The target is acyl carrier protein from Paenibacillus.

Target sequence: MDQNHLYKIIRETVSLYIEEYDDDTNLLGITPVRNIIYILSDLEKGLSFVIDDFFINEVKQFSIDNLCKVIPKYLFQTANN

Starting nanobody sequence: QVQLVESGGGLVQAGDSLRVSCAGSGFFFSDFEMGWFRQAPGKEREFVASISPDGSTDYADSVRGRFTISRDNAESMMYLQMNSLKPEDTAVYYCAARIILLRGGRRLVFLDYWGQGTQVTVSS

Co-folded model of the target and the binder:
Amino acid sequence: MDQNHLYKIIRETVSLYIEEYDDDTNLLGITPVRNIIYILSDLEKGLSFVIDDFFINEVKQFSIDNLCKVIPKYLFQTANN
Amino acid sequence: QVQLVESGGGLVQAGDSLRVSCAGSGFFFSDFEMGWFRQAPGKEREFVASISPDGSTDYADSVRGRFTISRDNAESMMYLQMNSLKPEDTAVYYCAARIILLRGGRRLVFLDYWGQGTQVTVSS
């Protein structure tokens, strides 16, 4: 997985819902949870991975940095999970 | 950074009342189901009370009628009013914030945050 490409995808997705942020900002502190859910749903569809309890527990903070670190670990899972 | 900070614990006598508080920061407080749990020495943590975003409440049988949970979304505060305290209520009281999602009929614990606790001690 190309990290620069993943960062671009995540930033573009976040920007649909949130105007101002840094890559290390915990998005829970600056937007309602419904936008976090929308962002994750869009990423799930666009990257063809499945969000499960293990993913949620591993992210810890919902920043672009953390999403970019954790998502690649889940891209190798089958889509039927 | 998400934080939950409990306060208001202390030493009281059986029959007394006490109010504990939980301050939330770093998240939109009104989105979360909020709750109180407690853990006595040598025992497992147990549910005490919860309050949903719409204000609906639930209580453990052991505290129903004596404890009242409430929230102030504008101040990002949750409270537990504890009346008619018993020695059995002695525990560390924890504040919790939770979002649960249903995905394809499965219950997913999306977010699950905890405070560090406040000690309540009820002497006989």

All structures and binding effects here are computed, not measured.

How does a design with the binder swaps D31E+R103L+L111P compare with the starting nanobody in predicted affinity?

Result: It far outperforms it and becomes the reference, the design that further swaps build on. Binder R103 forms a salt bridge with target E44 and a hydrogen bond to the I51 backbone; L103 instead lies against target L40, S41 and I51. The pose shifts, and binder R106 takes over the salt bridge. Binder E31 keeps the hydrogen bond to the target's V33 backbone and adds contact with P32, while binder P111 gives up leucine's contacts with target L28 and F62. Covering nonpolar surface while preserving a charge pair plausibly helps, but no single swap can take the credit.

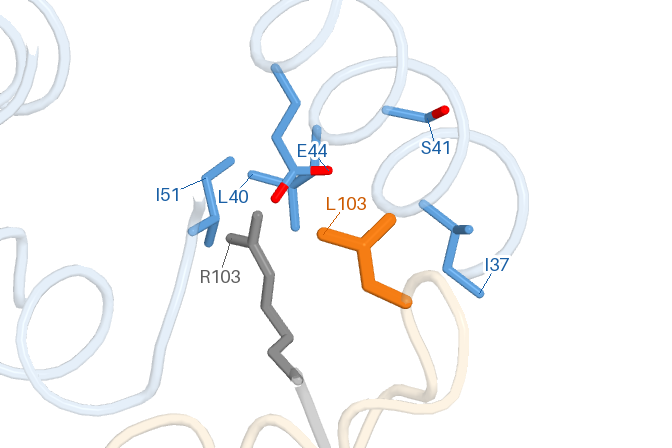
R103L, with the old binder laid onto the new pose, shows the old side chain in gray, the new in orange, and target I37, L40, S41, E44 and I51 in blue. Only one of the repeated predictions is pictured each time, with dashes for its possible hydrogen bonds; the text follows the consensus of the predictions, so the two can differ.

Does F28Y, in the binder's CDR1 loop, reduce predicted binding?

Result: No, it holds about level, and the reference stays unchanged. Phenylalanine rests on target T31 and P32, and tyrosine also reaches I30 in the same loop, without evident benefit.

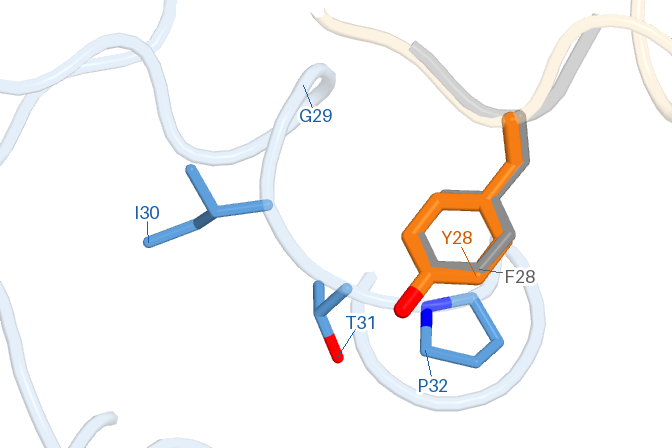
F28Y is shown beside target G29, I30, T31 and P32.

Should F110I, in the binder's CDR3 loop, be avoided?

Result: Yes, predicted binding drops, so F110 stays. Both side chains touch target L28, I56 and F62, but with isoleucine, binder I99 loses target L28 and binder L101 loses target V33. The larger, flat ring may help seat its neighbours.

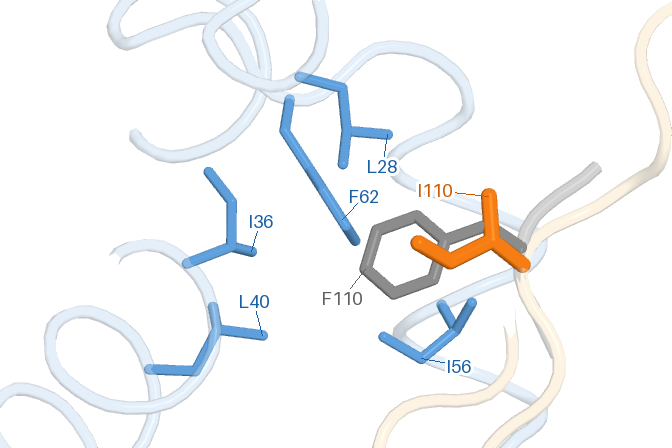
F110I is shown among target L28, I36, L40, I56 and F62.

How does the CDR3 swap I99L fare against the reference?

Result: It improves modelled affinity and is carried forward. Either residue touches target L28 and V33, so the contacts alone do not explain the gain. Leucine branches farther from the backbone than isoleucine, which may suit the available space.

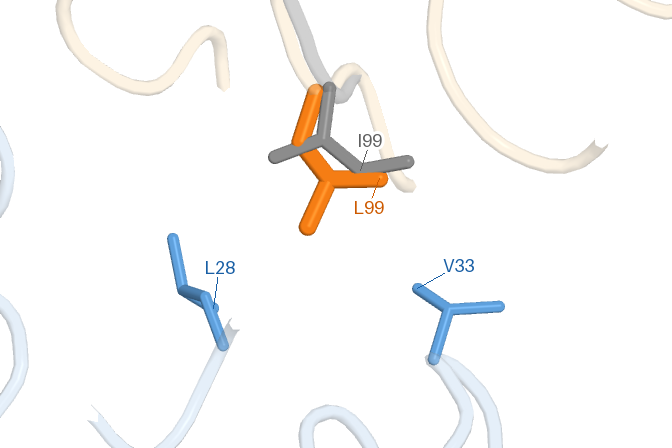
I99L is shown with target L28 and V33.

With binder L99 in place, does F28Y weaken predicted binding?

Result: No, it is about the same, and the swap is not kept. Both rings lie against target I30, T31 and P32, and tyrosine's hydroxyl appears to add little.

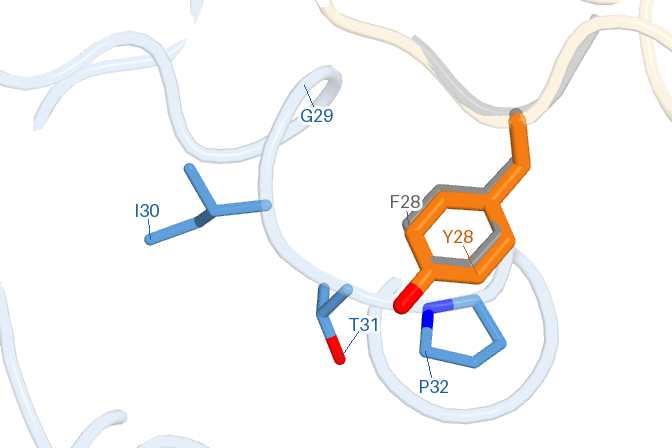
F28Y appears next to target G29, I30, T31 and P32.

Is L103I, in CDR3, a swap to avoid?

Result: Yes, computed binding falls sharply, and L103 stays. Isoleucine keeps target L40 and picks up I37, but loses S41 and I51. Elsewhere, binder E31 parts from target P32, and binder L101 from target I36 and L40. The two side chains are equal in size and similarly nonpolar, so shape is the likely cause.

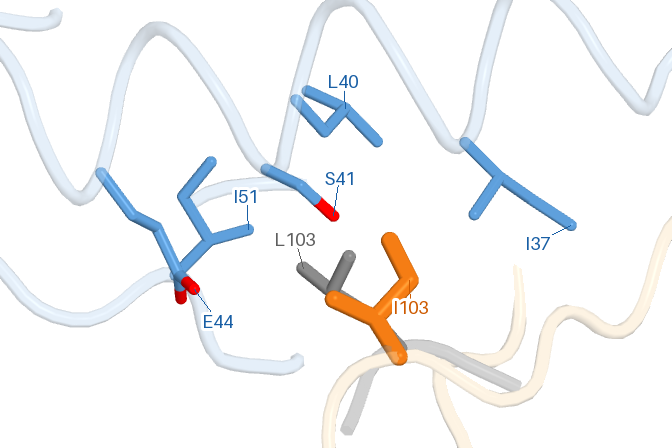
L103I is shown with target I37, L40, S41, E44 and I51.

How does a design carrying F32W in CDR1 compare with the reference?

Result: It is predicted to bind better and becomes the new reference. Binder F32 has no consistent partner, whereas W32 reaches target L28, which binder L99 now ceases to touch. The larger indole ring probably covers this nonpolar residue more effectively.

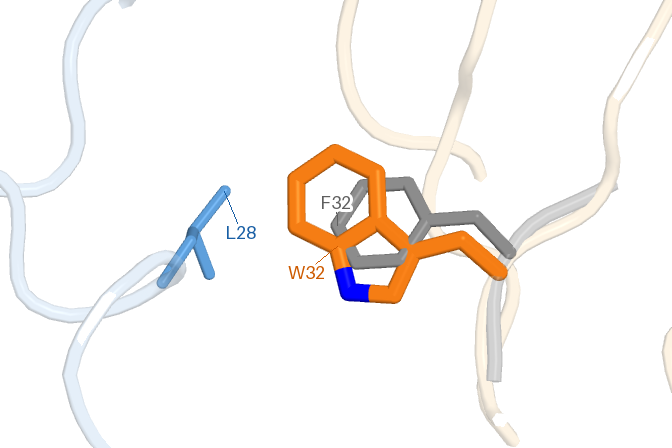
F32W is shown beside target L28.

Now that the binder carries W32, does F28Y reduce modelled binding?

Result: No, it holds, and the reference keeps F28. Contacts with target I30, T31 and P32 are unchanged, suggesting that this loop accepts either aromatic ring.

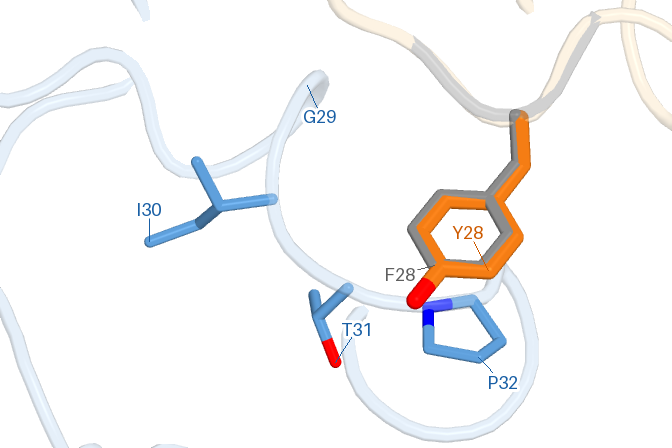
F28Y is drawn with target G29, I30, T31 and P32.

Should F27L+L101V+F110L be avoided?

Result: Yes, predicted binding drops steeply, and the design is set aside. Binder L101 spans target V33, I36, I37 and L40 along a helix, while the shorter valine reaches only I37. Binder L110 loses target F62, and binder V109 loses its backbone hydrogen bond to target D53. Binder position 27 only grazes target G29 either way. New contacts from binder P111 to target I56, K60 and F62 apparently cannot offset the trimming of the CDR3 side chains, though this design cannot apportion blame.

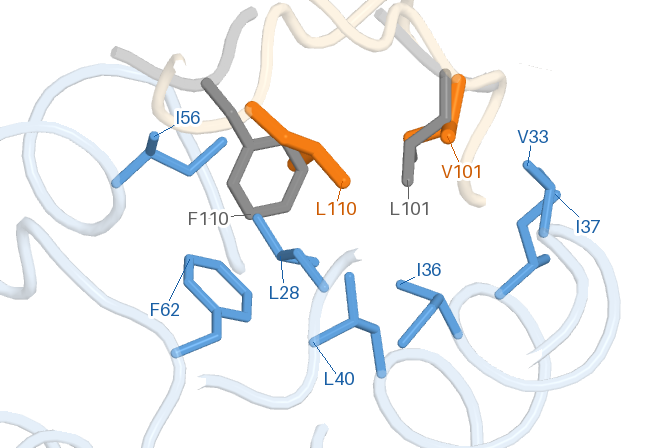
F110L and L101V are shown with target L28, V33, I36, I37, L40, I56 and F62.

Where does L99N stand relative to the reference?

Result: It falls far short in predicted affinity and is dropped. Binder L99 touches target V33, but with asparagine the binder cannot be placed reliably, so there are no new contacts to read. A polar amide is presumably a poor partner for this nonpolar spot.

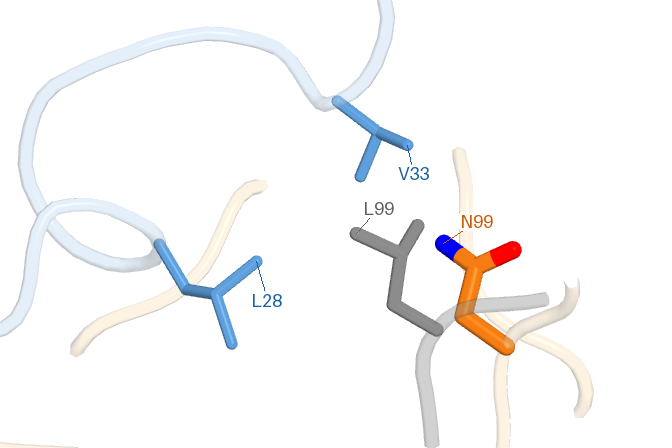
L99N is shown near target L28 and V33.

Does F110L on its own reduce predicted binding?

Result: Yes, greatly, so F110 remains. Leucine still touches target L28, I56 and F62, yet binder L101 loses target I37 and L40, and binder V109 loses its hydrogen bond to target D53. As with isoleucine, removing the ring seems to unsettle the surrounding loop. This swap could account for the loss with F27L+L101V+F110L, although that does not clear the other two.

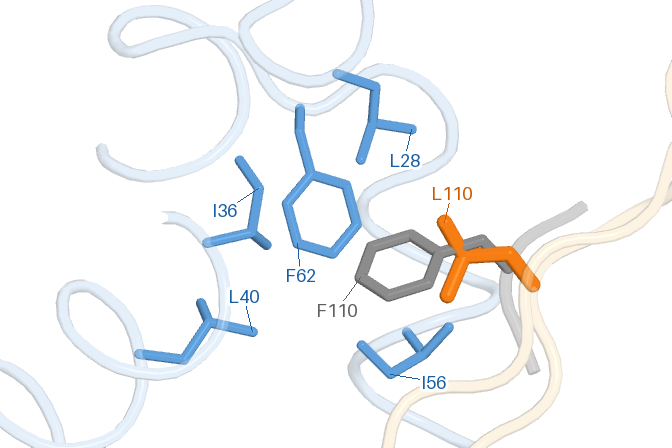
F110L is shown among target L28, I36, L40, I56 and F62.

Is the CDR3 combination L101F+V109R+Y113Q one to avoid?

Result: Yes, modelled binding is much weaker, and the reference stands. Binder F101 keeps target I37 and L40 but misses V33 and I36, despite its greater size. Binder Q113 lacks tyrosine's hydrogen bond to target N26, and binder L108 leaves target I56. Binder R109 retains the bond to target D53, which uses the binder's backbone and so needs no particular side chain. Any of the swaps may contribute to the loss.

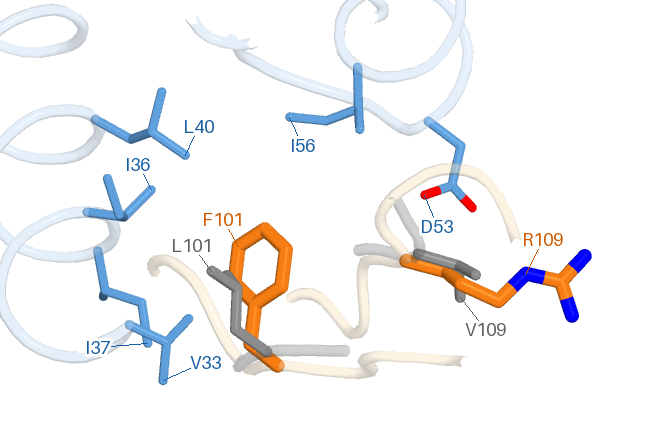
L101F and V109R are shown with target V33, I36, I37, L40, D53 and I56.

How does L101F+R106I+F110R measure up to the reference?

Result: It is far behind in predicted affinity and is not kept. No dependable binding arrangement emerges, so only the old contacts offer clues. Isoleucine cannot reproduce binder R106's salt bridge to target E44, arginine brings charge where binder F110 meets nonpolar target L28, I56 and F62, and binder position 101 gains bulk beside the target helix. Each is a plausible cost, but none is isolated.

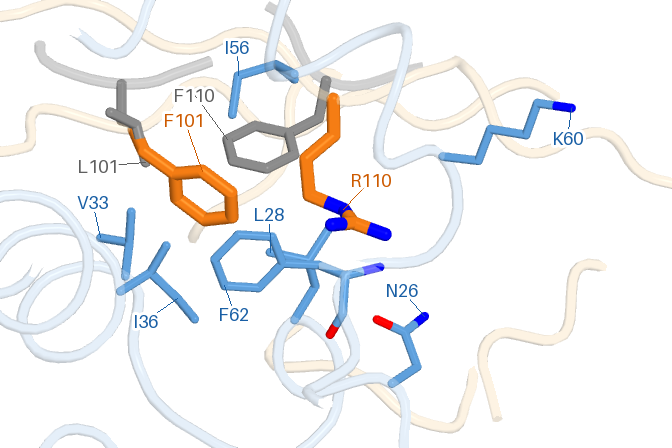
L101F and F110R, laid onto the earlier design's pose, are shown with target N26, L28, V33, I36, I56, K60 and F62.

Does G26P+L99I+P111A lower computed binding?

Result: Yes, by a wide margin, and the reference is unchanged. The binder's placement becomes uncertain. In the reference, binder G26 only brushes target G29, and binder P111 only brushes target I56 and N57, but exchanging glycine or proline can reshape a loop. L99I also undoes an earlier gain beside target V33. These possible causes cannot be separated here.

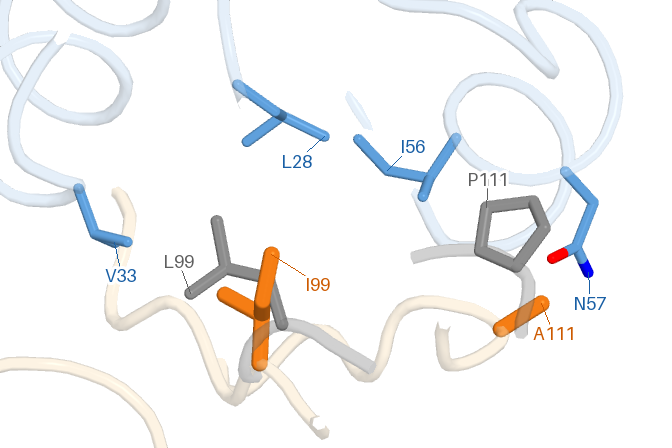
L99I and P111A are shown with target L28, V33, I56 and N57.

Should F28L+E31N+L99R be avoided?

Result: Yes, predicted binding falls heavily, and the design is discarded without yielding a trustworthy pose. In the reference, these binder residues together cover the target from I30 to V33. Removing a ring, shortening a side chain that hydrogen bonds to the target backbone, and placing charge beside target V33 could all play a part.

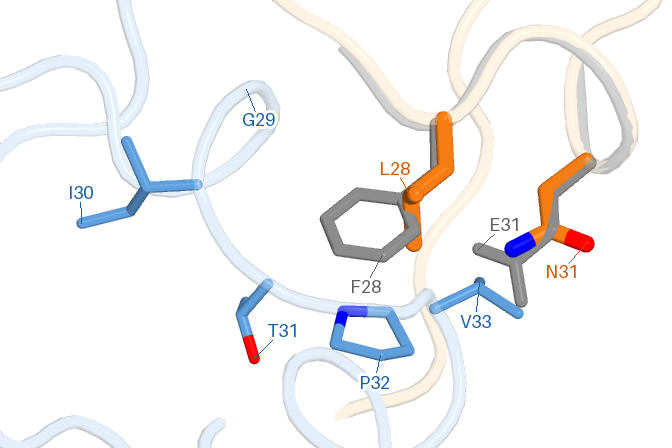
F28L and E31N, laid onto the earlier design's pose, are shown with target G29, I30, T31, P32 and V33.

How does L99F compare with the reference in predicted affinity?

Result: It falls short, so L99 stays. Phenylalanine touches target L28 and I36 as well as leucine's partner V33, so lost contact is not the explanation. The ring may fit the space less comfortably: touching more of the target need not mean fitting it better.

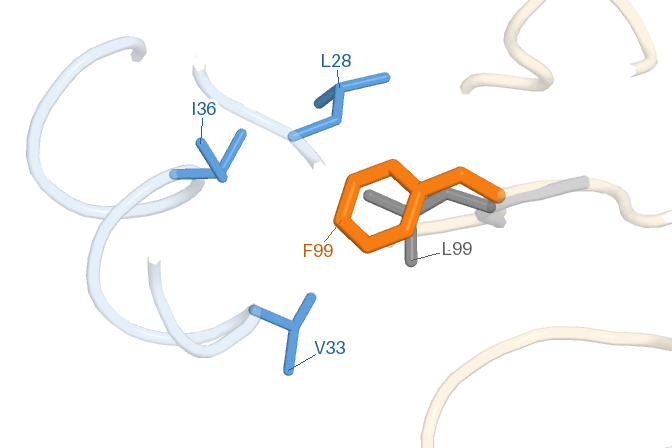
L99F is shown with target L28, V33 and I36.

The best design overall carries D31E+F32W+I99L+R103L+L111P. It is predicted to bind far better than the starting nanobody, and its interface is modelled with confidence.

Final sequence: QVQLVESGGGLVQAGDSLRVSCAGSGFFFSEWEMGWFRQAPGKEREFVASISPDGSTDYADSVRGRFTISRDNAESMMYLQMNSLKPEDTAVYYCAARLILLLGGRRLVFPDYWGQGTQVTVSS

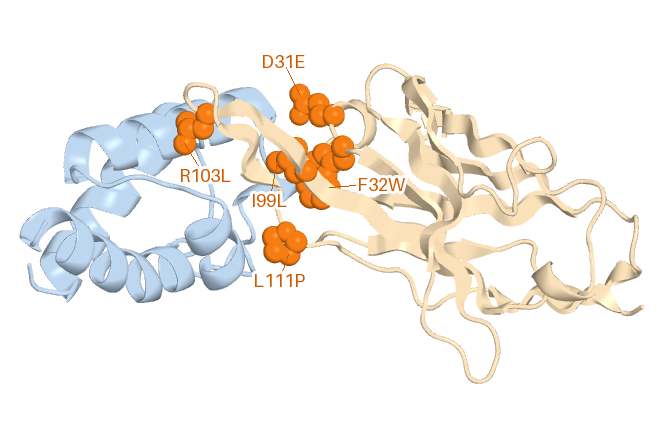
The whole final complex shows the target in pale blue and the binder in pale orange, with side chains that differ from the start as orange spheres.

What, then, does this target want from a binder? The predictions favor a closely fitted, nonpolar CDR3. Binder position 99 does best with leucine against target V33, position 103 with leucine against target L40, S41, E44 and I51, and position 110 with phenylalanine against target L28, I56 and F62. Binder L101 along the target helix and binder L108 on target I51, D52 and I56 extend this surface, although neither is tested alone. In CDR1, the predictions favor tryptophan at 32 to reach target L28, and accept phenylalanine or tyrosine at binder position 28.

Polar links accompany this packing, though their individual worth is untested: binder E31 to the target's V33 backbone, binder R106 to target E44 and the I51 backbone, the binder's V109 backbone to target D53, and binder Y113 to target N26.

In the binder, the predictions argue against leucine or isoleucine at 110, isoleucine at 103, and isoleucine, asparagine or phenylalanine at 99. Most of these are themselves nonpolar, so at these positions the target appears to need a matching shape as well as a hydrophobic side chain.